The target is a metalloregulatory transcription factor of the ArsR/SmtB family, from a Chloroflexota bacterium; the sequence here may be one domain of it. Proteins of this family typically bind DNA and respond to metal ions.

Target sequence: MNPVQLDADRLAAMLRALSNPVRLEIIRTLAHVGEQQCIDLTRETDLAQSTVSEHLRVLKDAGLIQPCGPGPRSGYCIRADALLWLKQALIAL

The binder is a nanobody, a single antibody domain that reaches its target mainly through three loops, CDR1 to CDR3. Residues in both proteins are numbered sequentially along the chains shown, not by an antibody scheme.

Starting nanobody: QVQLVETGGGLVQPGGSLRLSCTASGFTIDPWLMTWYRQAPGKQRELVAVISTSLNIRNYTDSVRGRFTISRDNTKNMVYLQMNSLKPEDTAVYYCNVWKDESWGQGTQVTVSS

This is the structural model for those sequences.
């Protein structure tokens, strides 16, 4: 892969999205199970649904996760390409 | 040395229950996501359940959702899988695992048969 050209705005947006322990735990969970696994985080956590939904919106807007699965109650999965980009951008610092 | 030892398997009738235990040694489970997998004869190992760290975010494969419950006890360095309403298709060797560990223990056999 070619060296990732540093996009400071994208990197900053991703880091802001990850600067929260709840969102870090969500990302660690989704990354662990892989992009093929779709998790309905509004049902599978001890957090209130409105709290989880806001965290998911922040991660999605940063391009770190994507909706997956069929229907309106689909879950979320990791965007493996975005996670790879982030890892490489951090190495380039 | 990282080791995960699975116990609690056995033979049970359909509709029965079992509680699997996973004892960790060589590390503390506190900062790590913990996972149960299973492998039926002739099939690939499949994810069954995952539990995150402080928030206890849980996920299950669809075939076990509502019947199985994953839990952890950091003070005992243990992970559990409570399996209720067992079905013949749950028959498999069950393994626990930790983030990035590519080695597998011997697992514990669960057999659901009348």
């Amino acid at each position: 892969m070619n060296p990732v050209q540093l996009d400071a705005d994208r990197l900053a947006a991703m880091l802001r999205a990850l600067s929260n322990p709840v969102r870090l735990e969500i990302i660690r969970t989704l990354a662990h199970v892989g992009e093929q696994q779709c998790i309905d985080l509004t049902r599978e956590t001890d957090l209130a649904q409105s709290t989880v939904s806001e965290h998911l919106r922040v991660l999605k807007d940063a391009g770190l996760i994507q909706p997956c699965g069929p229907g309106p109650r689909s879950g979320y999965c990791i965007r493996a390409d975005a996670l790879l980009w982030l890892k490489q951008a951090l190495i380039a610092l | 040395q990282v080791q995960l030892v699975e116990t609690g398997g056995g033979l049970v009738q359909p509709g029965g229950s079992l509680r699997l235990s996973c004892t960790a040694s060589g590390f503390t489970i506190d900062p790590w996501l913990m996972t149960w997998y299973r492998q039926a004869p002739g099939k690939q190992r499949e994810l069954v359940a995952v539990i995150s760290t402080s928030l206890n975010i849980r996920n299950y494969t669809d075939s076990v959702r509502g019947r199985f419950t994953i839990s952890r006890d950091n003070t005992k360095n243990m992970v559990y899988l409570q399996m209720n309403s067992l079905k013949p298709e749950d028959t498999a060797v069950y393994y626990c695992n930790v983030w990035k560990d590519e080695s597998w223990g011997q697992g514990t056999q669960v057999t659901v048969s009348s």

The site combines helical residues (Pro21, Val22, Glu25, Ile26, Arg28, Thr29, His32, Val33) with loop residues (Gln37, Cys38, Ile39, Leu41, Glu44, Thr45, Asp46, Leu47). It therefore offers greasy patches, acidic groups at Glu25, Glu44 and Asp46, and a basic one at Arg28. In the starting model, CDR2 covers most of this surface, CDR1 sits over Arg28 and His32, and CDR3 adds Trp99 against His32.

Every structure and every verdict below is computed; nothing has been measured. Each trial is compared with the best design so far.

## Trial 1: I57V

Ile57 is in CDR2, where its side chain lies against the target's Glu25 and Ile26. The change to valine keeps the residue greasy but makes it smaller.

I57V is predicted to leave the nanobody a weaker binder, so the starting design stands. The model does not place Val57 reliably enough to list its contacts. A likely reason is that the shorter side chain fills less of the space beside Ile26.

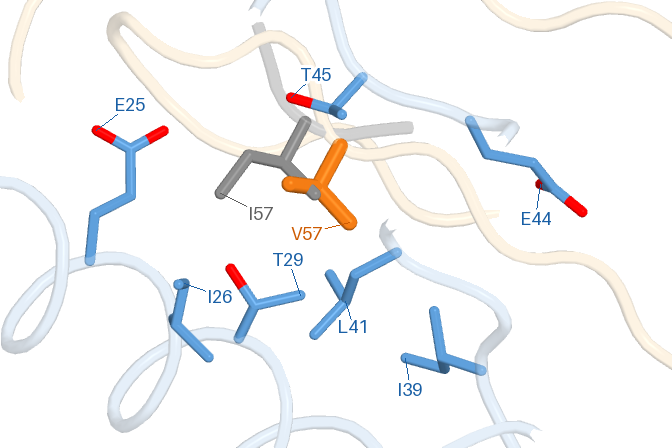
Close-up of I57V, with the old side chain in gray, the new one in orange and target residues, including Glu25, Ile26 and Leu41, in blue. Each close-up shows one of several predicted models, with close polar atoms joined by dashes; the text counts only contacts that most of the models share.

## Trial 2: L33I

Leu33, in CDR1, rests on the target's Arg28, Thr29 and His32. Isoleucine is the same size but branches closer to the backbone.

The binder with L33I should, by prediction, bind the target more avidly than the starting design, and the change is kept. Ile33 still covers Arg28 and His32 but gives up Thr29, which the binder's Ser52 now touches. Trp99 loses its contact with His32. This tally does not explain the gain; a better fit of the branched side chain is only a possibility.

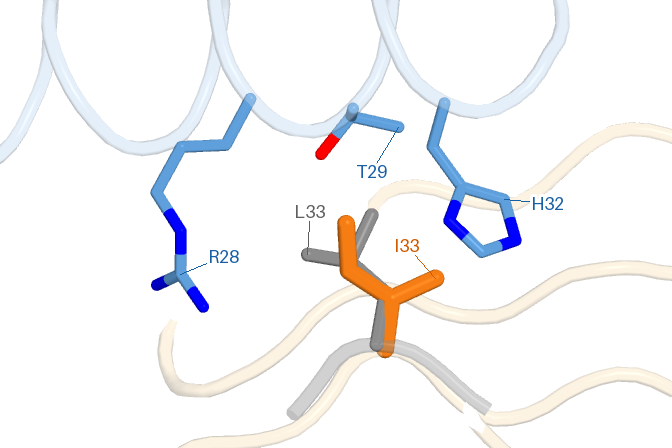
Close-up of L33I beside the target's Arg28, Thr29 and His32.

## Trial 3: V50H + S52H + W99S

Two changes fall in CDR2 and one in CDR3. Val50 packs against the target's Val33. Ser52 hydrogen-bonds to Glu25 and also touches Thr29. Trp99 has no steady partner on the target at this stage.

After V50H + S52H + W99S, the binder is predicted to hold on to the target far more loosely than the best design so far, which remains L33I. None of the three new residues settles into a dependable position. Swapping a greasy valine for a bulkier, more polar histidine beside Val33 may contribute, but the trial cannot separate the three effects.

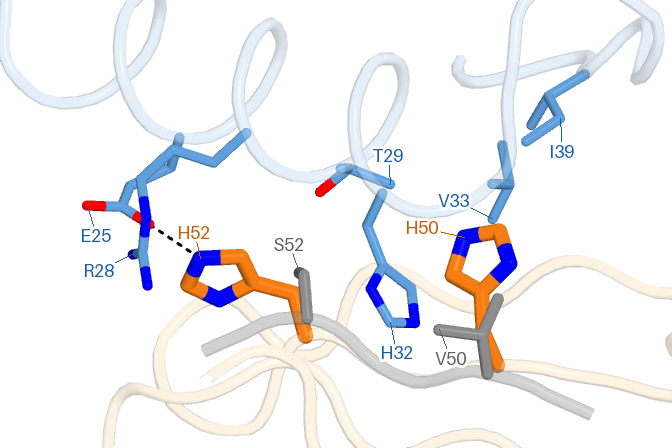
Close-up of V50H and S52H near the target's Glu25, Thr29, His32 and Val33.

## Trial 4: L55F

Leu55, in CDR2, packs on the target's Val22, Glu25 and Leu47, while its backbone hydrogen-bonds to Glu25, Thr45 and Asp46. Phenylalanine is larger and aromatic, but still greasy.

The L55F variant should bind the target about as well as the best design so far, on these predictions, and it is not carried forward. Phe55 reproduces every one of leucine's contacts, while neighboring Ser54 loses its side-chain hydrogen bond to Glu25. The patch seems to accept either greasy side chain.

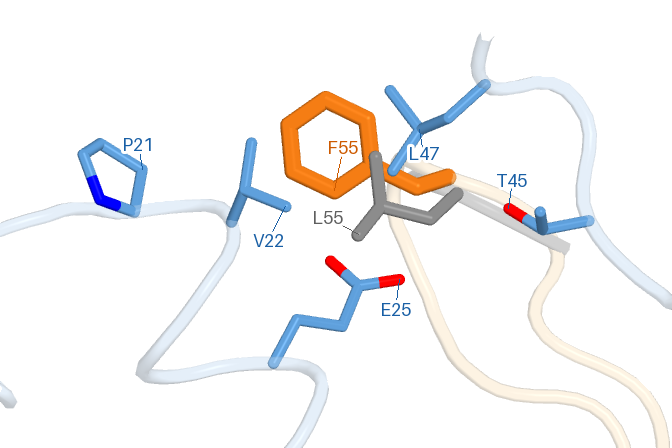
Close-up of L55F among the target's Val22, Glu25, Thr45 and Leu47.

## Trial 5: V50I + N56K + N59R

All three changes are in CDR2. Val50 packs on the target's Val33, Asn56 hydrogen-bonds to Asp46, and Asn59 both hydrogen-bonds to Gln37 and packs on Ile39.

Computed V50I + N56K + N59R against the best design so far; predicted outcome strongly negative for binding. The L33I design stays in place. No new residue has a trustworthy set of contacts. One plausible factor is arginine's charge beside greasy Ile39, though the changes were made together and the blame cannot be assigned.

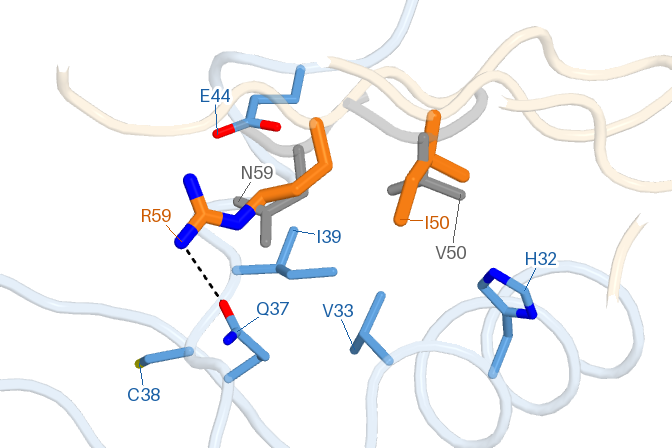
Close-up of V50I and N59R near the target's Val33, Gln37 and Ile39.

## Trial 6: S54T

Ser54, in CDR2, hydrogen-bonds to the target's Glu25 through both its backbone and its side chain. Threonine keeps the hydroxyl and adds a methyl group.

S54T is predicted to leave the nanobody an equally good binder, and the best design does not change. Thr54 makes the same two kinds of hydrogen bond to Glu25. The retained hydroxyl probably accounts for the tie.

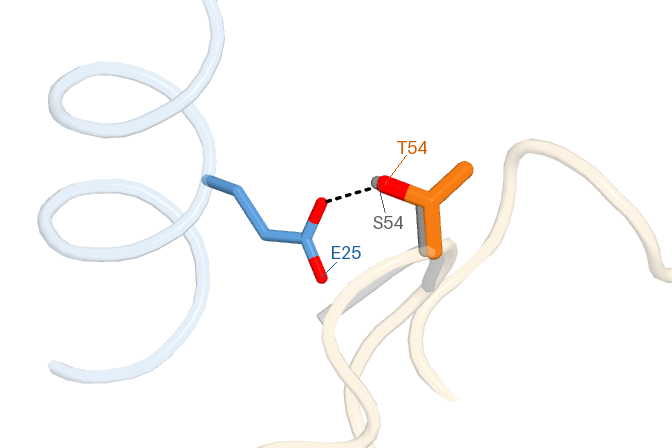
Close-up of S54T facing the target's Glu25.

## Trial 7: W32S + T53S + L55G

Trp32, in CDR1, only grazes the target's Arg28. In CDR2, Thr53 hydrogen-bonds to Glu25 through backbone and side chain, and Leu55 fills the patch formed by Val22, Glu25 and Leu47.

The binder with W32S + T53S + L55G should, according to the model, bind the target less avidly than the best design so far, so it is set aside. Contacts for the replacements cannot be assigned with confidence. Glycine's lack of a side chain to cover Val22 and Leu47 is one likely cost, but the combination does not isolate it.

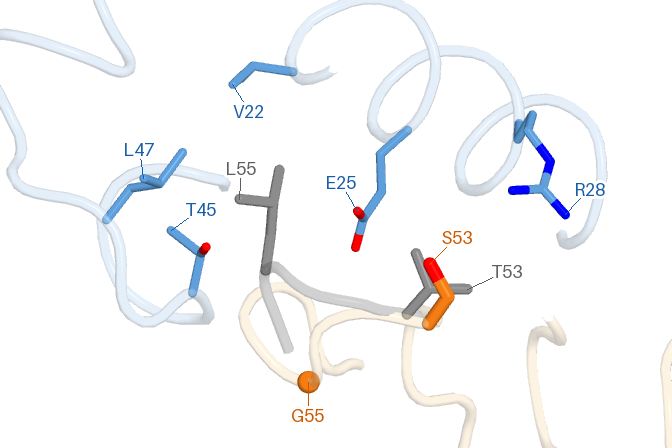
Close-up of T53S and L55G, laid onto the earlier design's pose, near the target's Val22, Glu25, Thr45 and Leu47.

## Trial 8: S52G

Ser52, in CDR2, hydrogen-bonds to the target's Glu25 and packs on Glu25 and Thr29. Glycine removes the side chain altogether.

After S52G, the binder is expected to hold on to the target more loosely than the best design so far, and serine stays. Gly52 is left with only a marginal touch on Glu25. Ser54 also loses both its hydrogen bonds there, and small packing gains by the binder's Val50, Tyr60 and Leu47 do not make up the difference. Losing the hydroxyl is the simplest explanation.

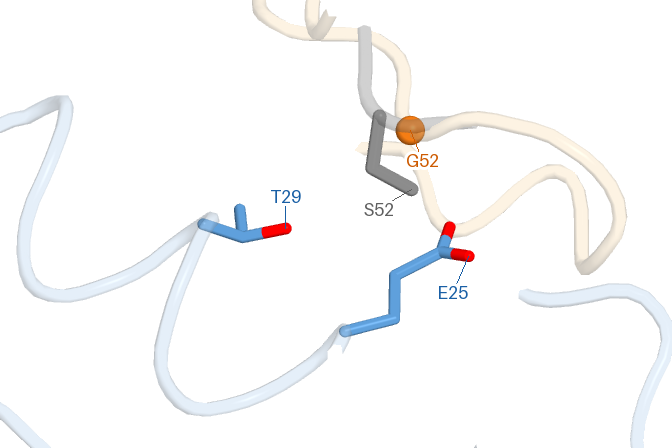
Close-up of S52G by the target's Glu25 and Thr29.

## Trial 9: N59Y

Asn59, in CDR2, hydrogen-bonds to the target's Gln37 and packs on Ile39. Tyrosine is much larger, with an aromatic ring and a hydroxyl.

The N59Y variant should bind the target more tightly than the best design so far, by prediction, and it becomes the new reference alongside L33I. Tyr59 keeps a hydrogen bond to Gln37 and now packs on Val33, Gln37 and Ile39, while the binder's Val50 gains contact with His32. The ring probably helps by covering more greasy surface without giving up the polar link.

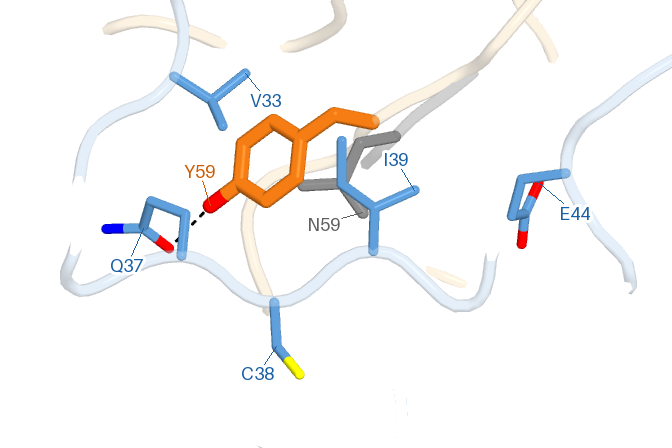
Close-up of N59Y among the target's Val33, Gln37, Cys38 and Ile39.

## Trial 10: T35L + V50T + S54A

Thr35, in CDR1, hydrogen-bonds to the target's His32. In CDR2, Val50 packs on His32 and Val33, and Ser54 hydrogen-bonds to Glu25 through backbone and side chain.

Computed T35L + V50T + S54A against the best design so far; predicted outcome strongly negative for binding. The N59Y design is retained. Leu35 packs on His32 but cannot replace the hydrogen bond, Thr50 makes only loose contact, and Ala54 keeps just its backbone bond. The lost polar and greasy contacts may add up, though their shares are unknown.

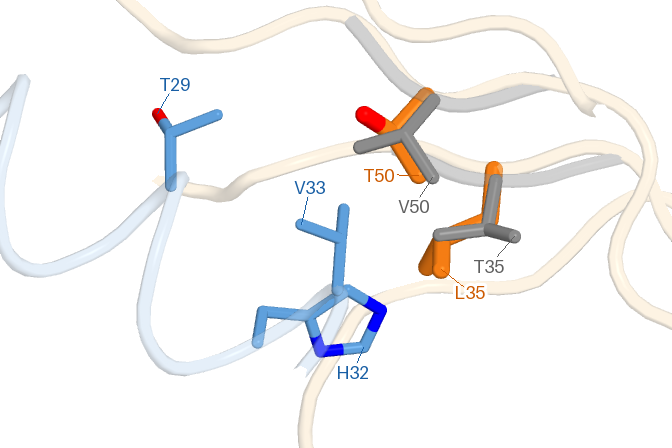
Close-up of T35L and V50T by the target's Thr29, His32 and Val33.

## Trial 11: L55G

Here Leu55 changes alone. It still packs on the target's Val22, Glu25 and Leu47, with backbone hydrogen bonds to Glu25 and Asp46.

L55G is predicted to leave the nanobody a far weaker binder, and leucine stays. Gly55 has only faint contact with Glu25 and Asp46. The binder's Asn56 picks up backbone hydrogen bonds to Thr45 and Asp46 and packs on Leu47, but Thr53 loses its hydrogen bonds to Glu25. The missing greasy side chain is the likely root of the loss.

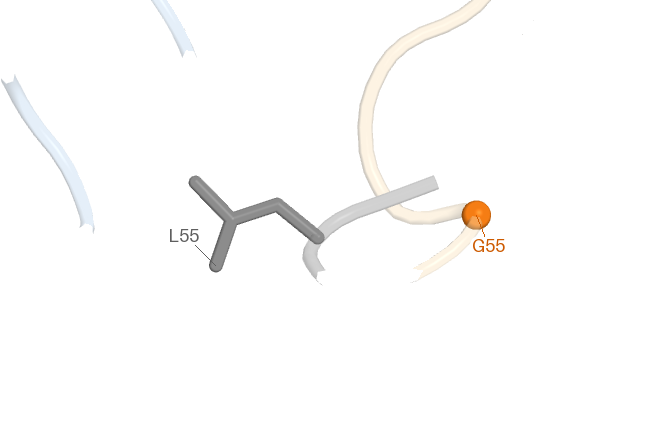
Close-up of L55G, with the old binder laid onto the new pose and no target residue close enough to be drawn.

## Trial 12: S54T

This change returns now that Tyr59 is in place. Ser54 again hydrogen-bonds to the target's Glu25 through backbone and side chain.

The binder with S54T should, on the computed ranking, bind the target about as avidly as the best design so far, so serine is kept. Thr54 repeats both kinds of hydrogen bond, consistent with the hydroxyl being the feature that the two residues share.

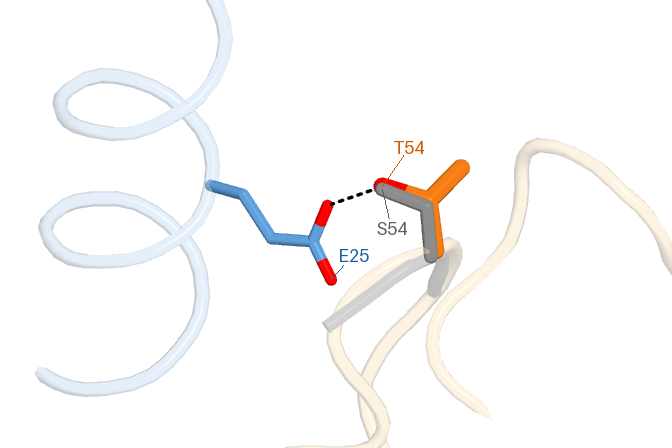
Close-up of S54T, in the design with Tyr59, facing the target's Glu25.

## Trial 13: I33Y + L55D + N56R

Ile33, in CDR1, packs on the target's Arg28 and His32. In CDR2, Leu55 covers Val22, Glu25 and Leu47, and Asn56 hydrogen-bonds to and packs on Asp46.

After I33Y + L55D + N56R, the binder is predicted to hold on to the target far more loosely than the best design so far, which is unchanged. No replacement can be placed with confidence. Aspartate would put a negative charge near Glu25 in a largely greasy patch, a probable penalty, but the other two changes may also matter.

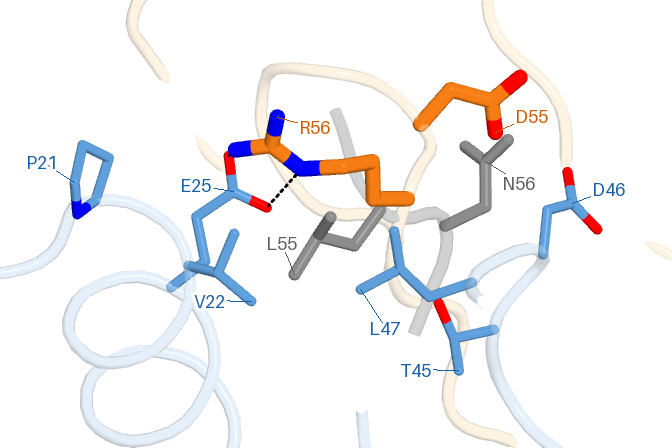
Close-up of L55D and N56R near the target's Val22, Glu25, Asp46 and Leu47.

## Trial 14: I33T

Ile33 now changes alone, from its place against the target's Arg28 and His32. Threonine is smaller and more polar.

The I33T variant should bind the target less tightly than the best design so far, in the model's estimate, and isoleucine remains. Thr33 gains a hydrogen bond to Thr29 and still packs on His32, but loses Arg28. The binder's Trp32 takes up Arg28, while Val50, Ser52 and Ile57 each lose a packing contact. The new hydrogen bond apparently does not repay the lost greasy surface.

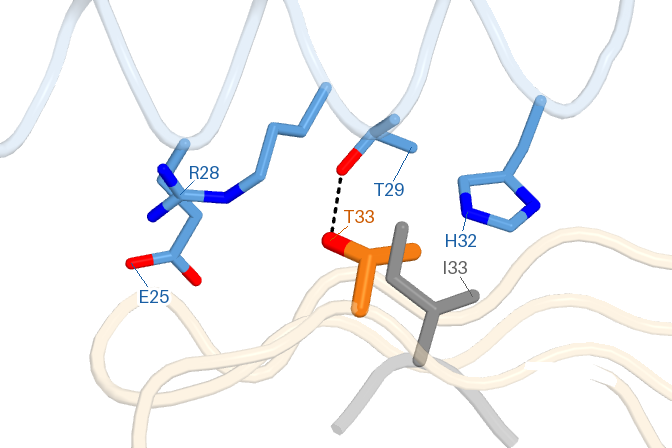
Close-up of I33T by the target's Arg28, Thr29 and His32.

## Trial 15: R58H

Arg58, in CDR2, forms a salt bridge with the target's Asp46 and pairs backbone to backbone with Glu44. Histidine is shorter and carries less positive charge at neutral pH.

Computed R58H against the best design so far; predicted outcome negative for binding. Arginine stays. His58 keeps the backbone pairing with Glu44 but loses the salt bridge to Asp46. The binder's Arg65 forms a salt bridge with Glu44, which seems not to compensate for the lost charge pairing.

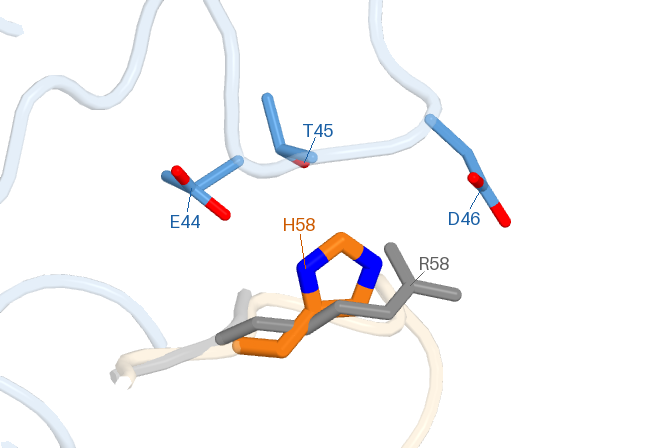
Close-up of R58H near the target's Glu44, Thr45 and Asp46.

## Trial 16: L55F + N56K + W99E

In CDR2, Leu55 packs on the target's Val22, Glu25 and Leu47, and Asn56 hydrogen-bonds to and packs on Asp46. In CDR3, Trp99 has no steady contact.

L55F + N56K + W99E is predicted to leave the nanobody a stronger binder, and all three changes are adopted. Phe55 holds the greasy patch, Lys56 packs on Asp46 without the old hydrogen bond, and Glu99 forms a salt bridge with Arg28. That new pairing of opposite charges may help, but no trial isolates it. L55F alone was neutral earlier, before Tyr59 was present.

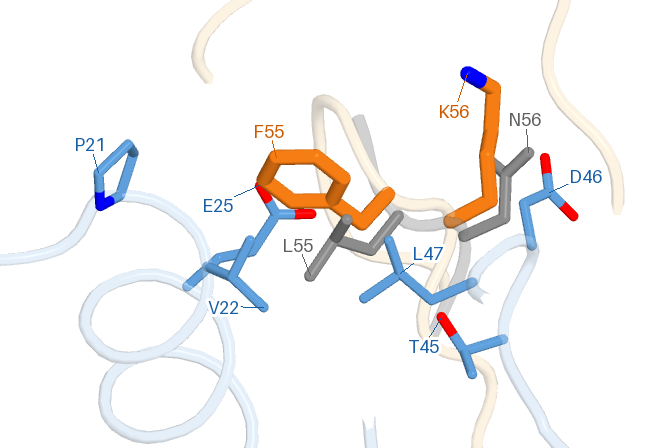
Close-up of L55F and N56K among the target's Val22, Glu25, Asp46 and Leu47.

The last design is the best overall. It carries L33I, L55F, N56K, N59Y and W99E, and is predicted to bind far better than the starting nanobody, with moderate confidence in its modelled interface.

Final nanobody: QVQLVETGGGLVQPGGSLRLSCTASGFTIDPWIMTWYRQAPGKQRELVAVISTSFKIRYYTDSVRGRFTISRDNTKNMVYLQMNSLKPEDTAVYYCNVEKDESWGQGTQVTVSS

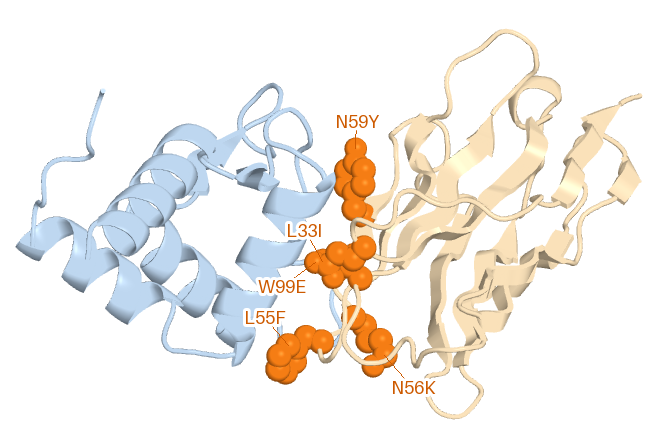
The whole final complex, with the target in pale blue, the binder in pale orange and the side chains that differ from the start as orange spheres.

## What this target wants from a binder

The predictions favor a CDR2 that carries most of the interface. Position 55 needs a large greasy side chain against the target's Val22 and Leu47: leucine and phenylalanine both serve, glycine alone is very costly, and aspartate appears only in a failed combination. Position 57 favors isoleucine over valine. Position 59 favors tyrosine, which joins greasy contact to a hydrogen bond with Gln37.

Around the target's Glu25, small hydroxyl side chains do well. Serine at 52 beats glycine, and serine or threonine at 54 are equivalent. Arginine at 58 is worth keeping for Asp46. In CDR1, position 33 favors isoleucine over both leucine and threonine.

Other positions are less certain. Replacements for Val50 and Thr35 were tried only within losing combinations, so keeping both is the cautious choice. Lysine at 56 appears in one losing and one winning set, and glutamate at 99 only in the winning one, facing Arg28. Both suit the nearby charges, but neither is proven alone.

Above all, the predictions favor avoiding changes that empty the greasy patch at 55 or remove the polar and charged partners of Glu25 and Asp46.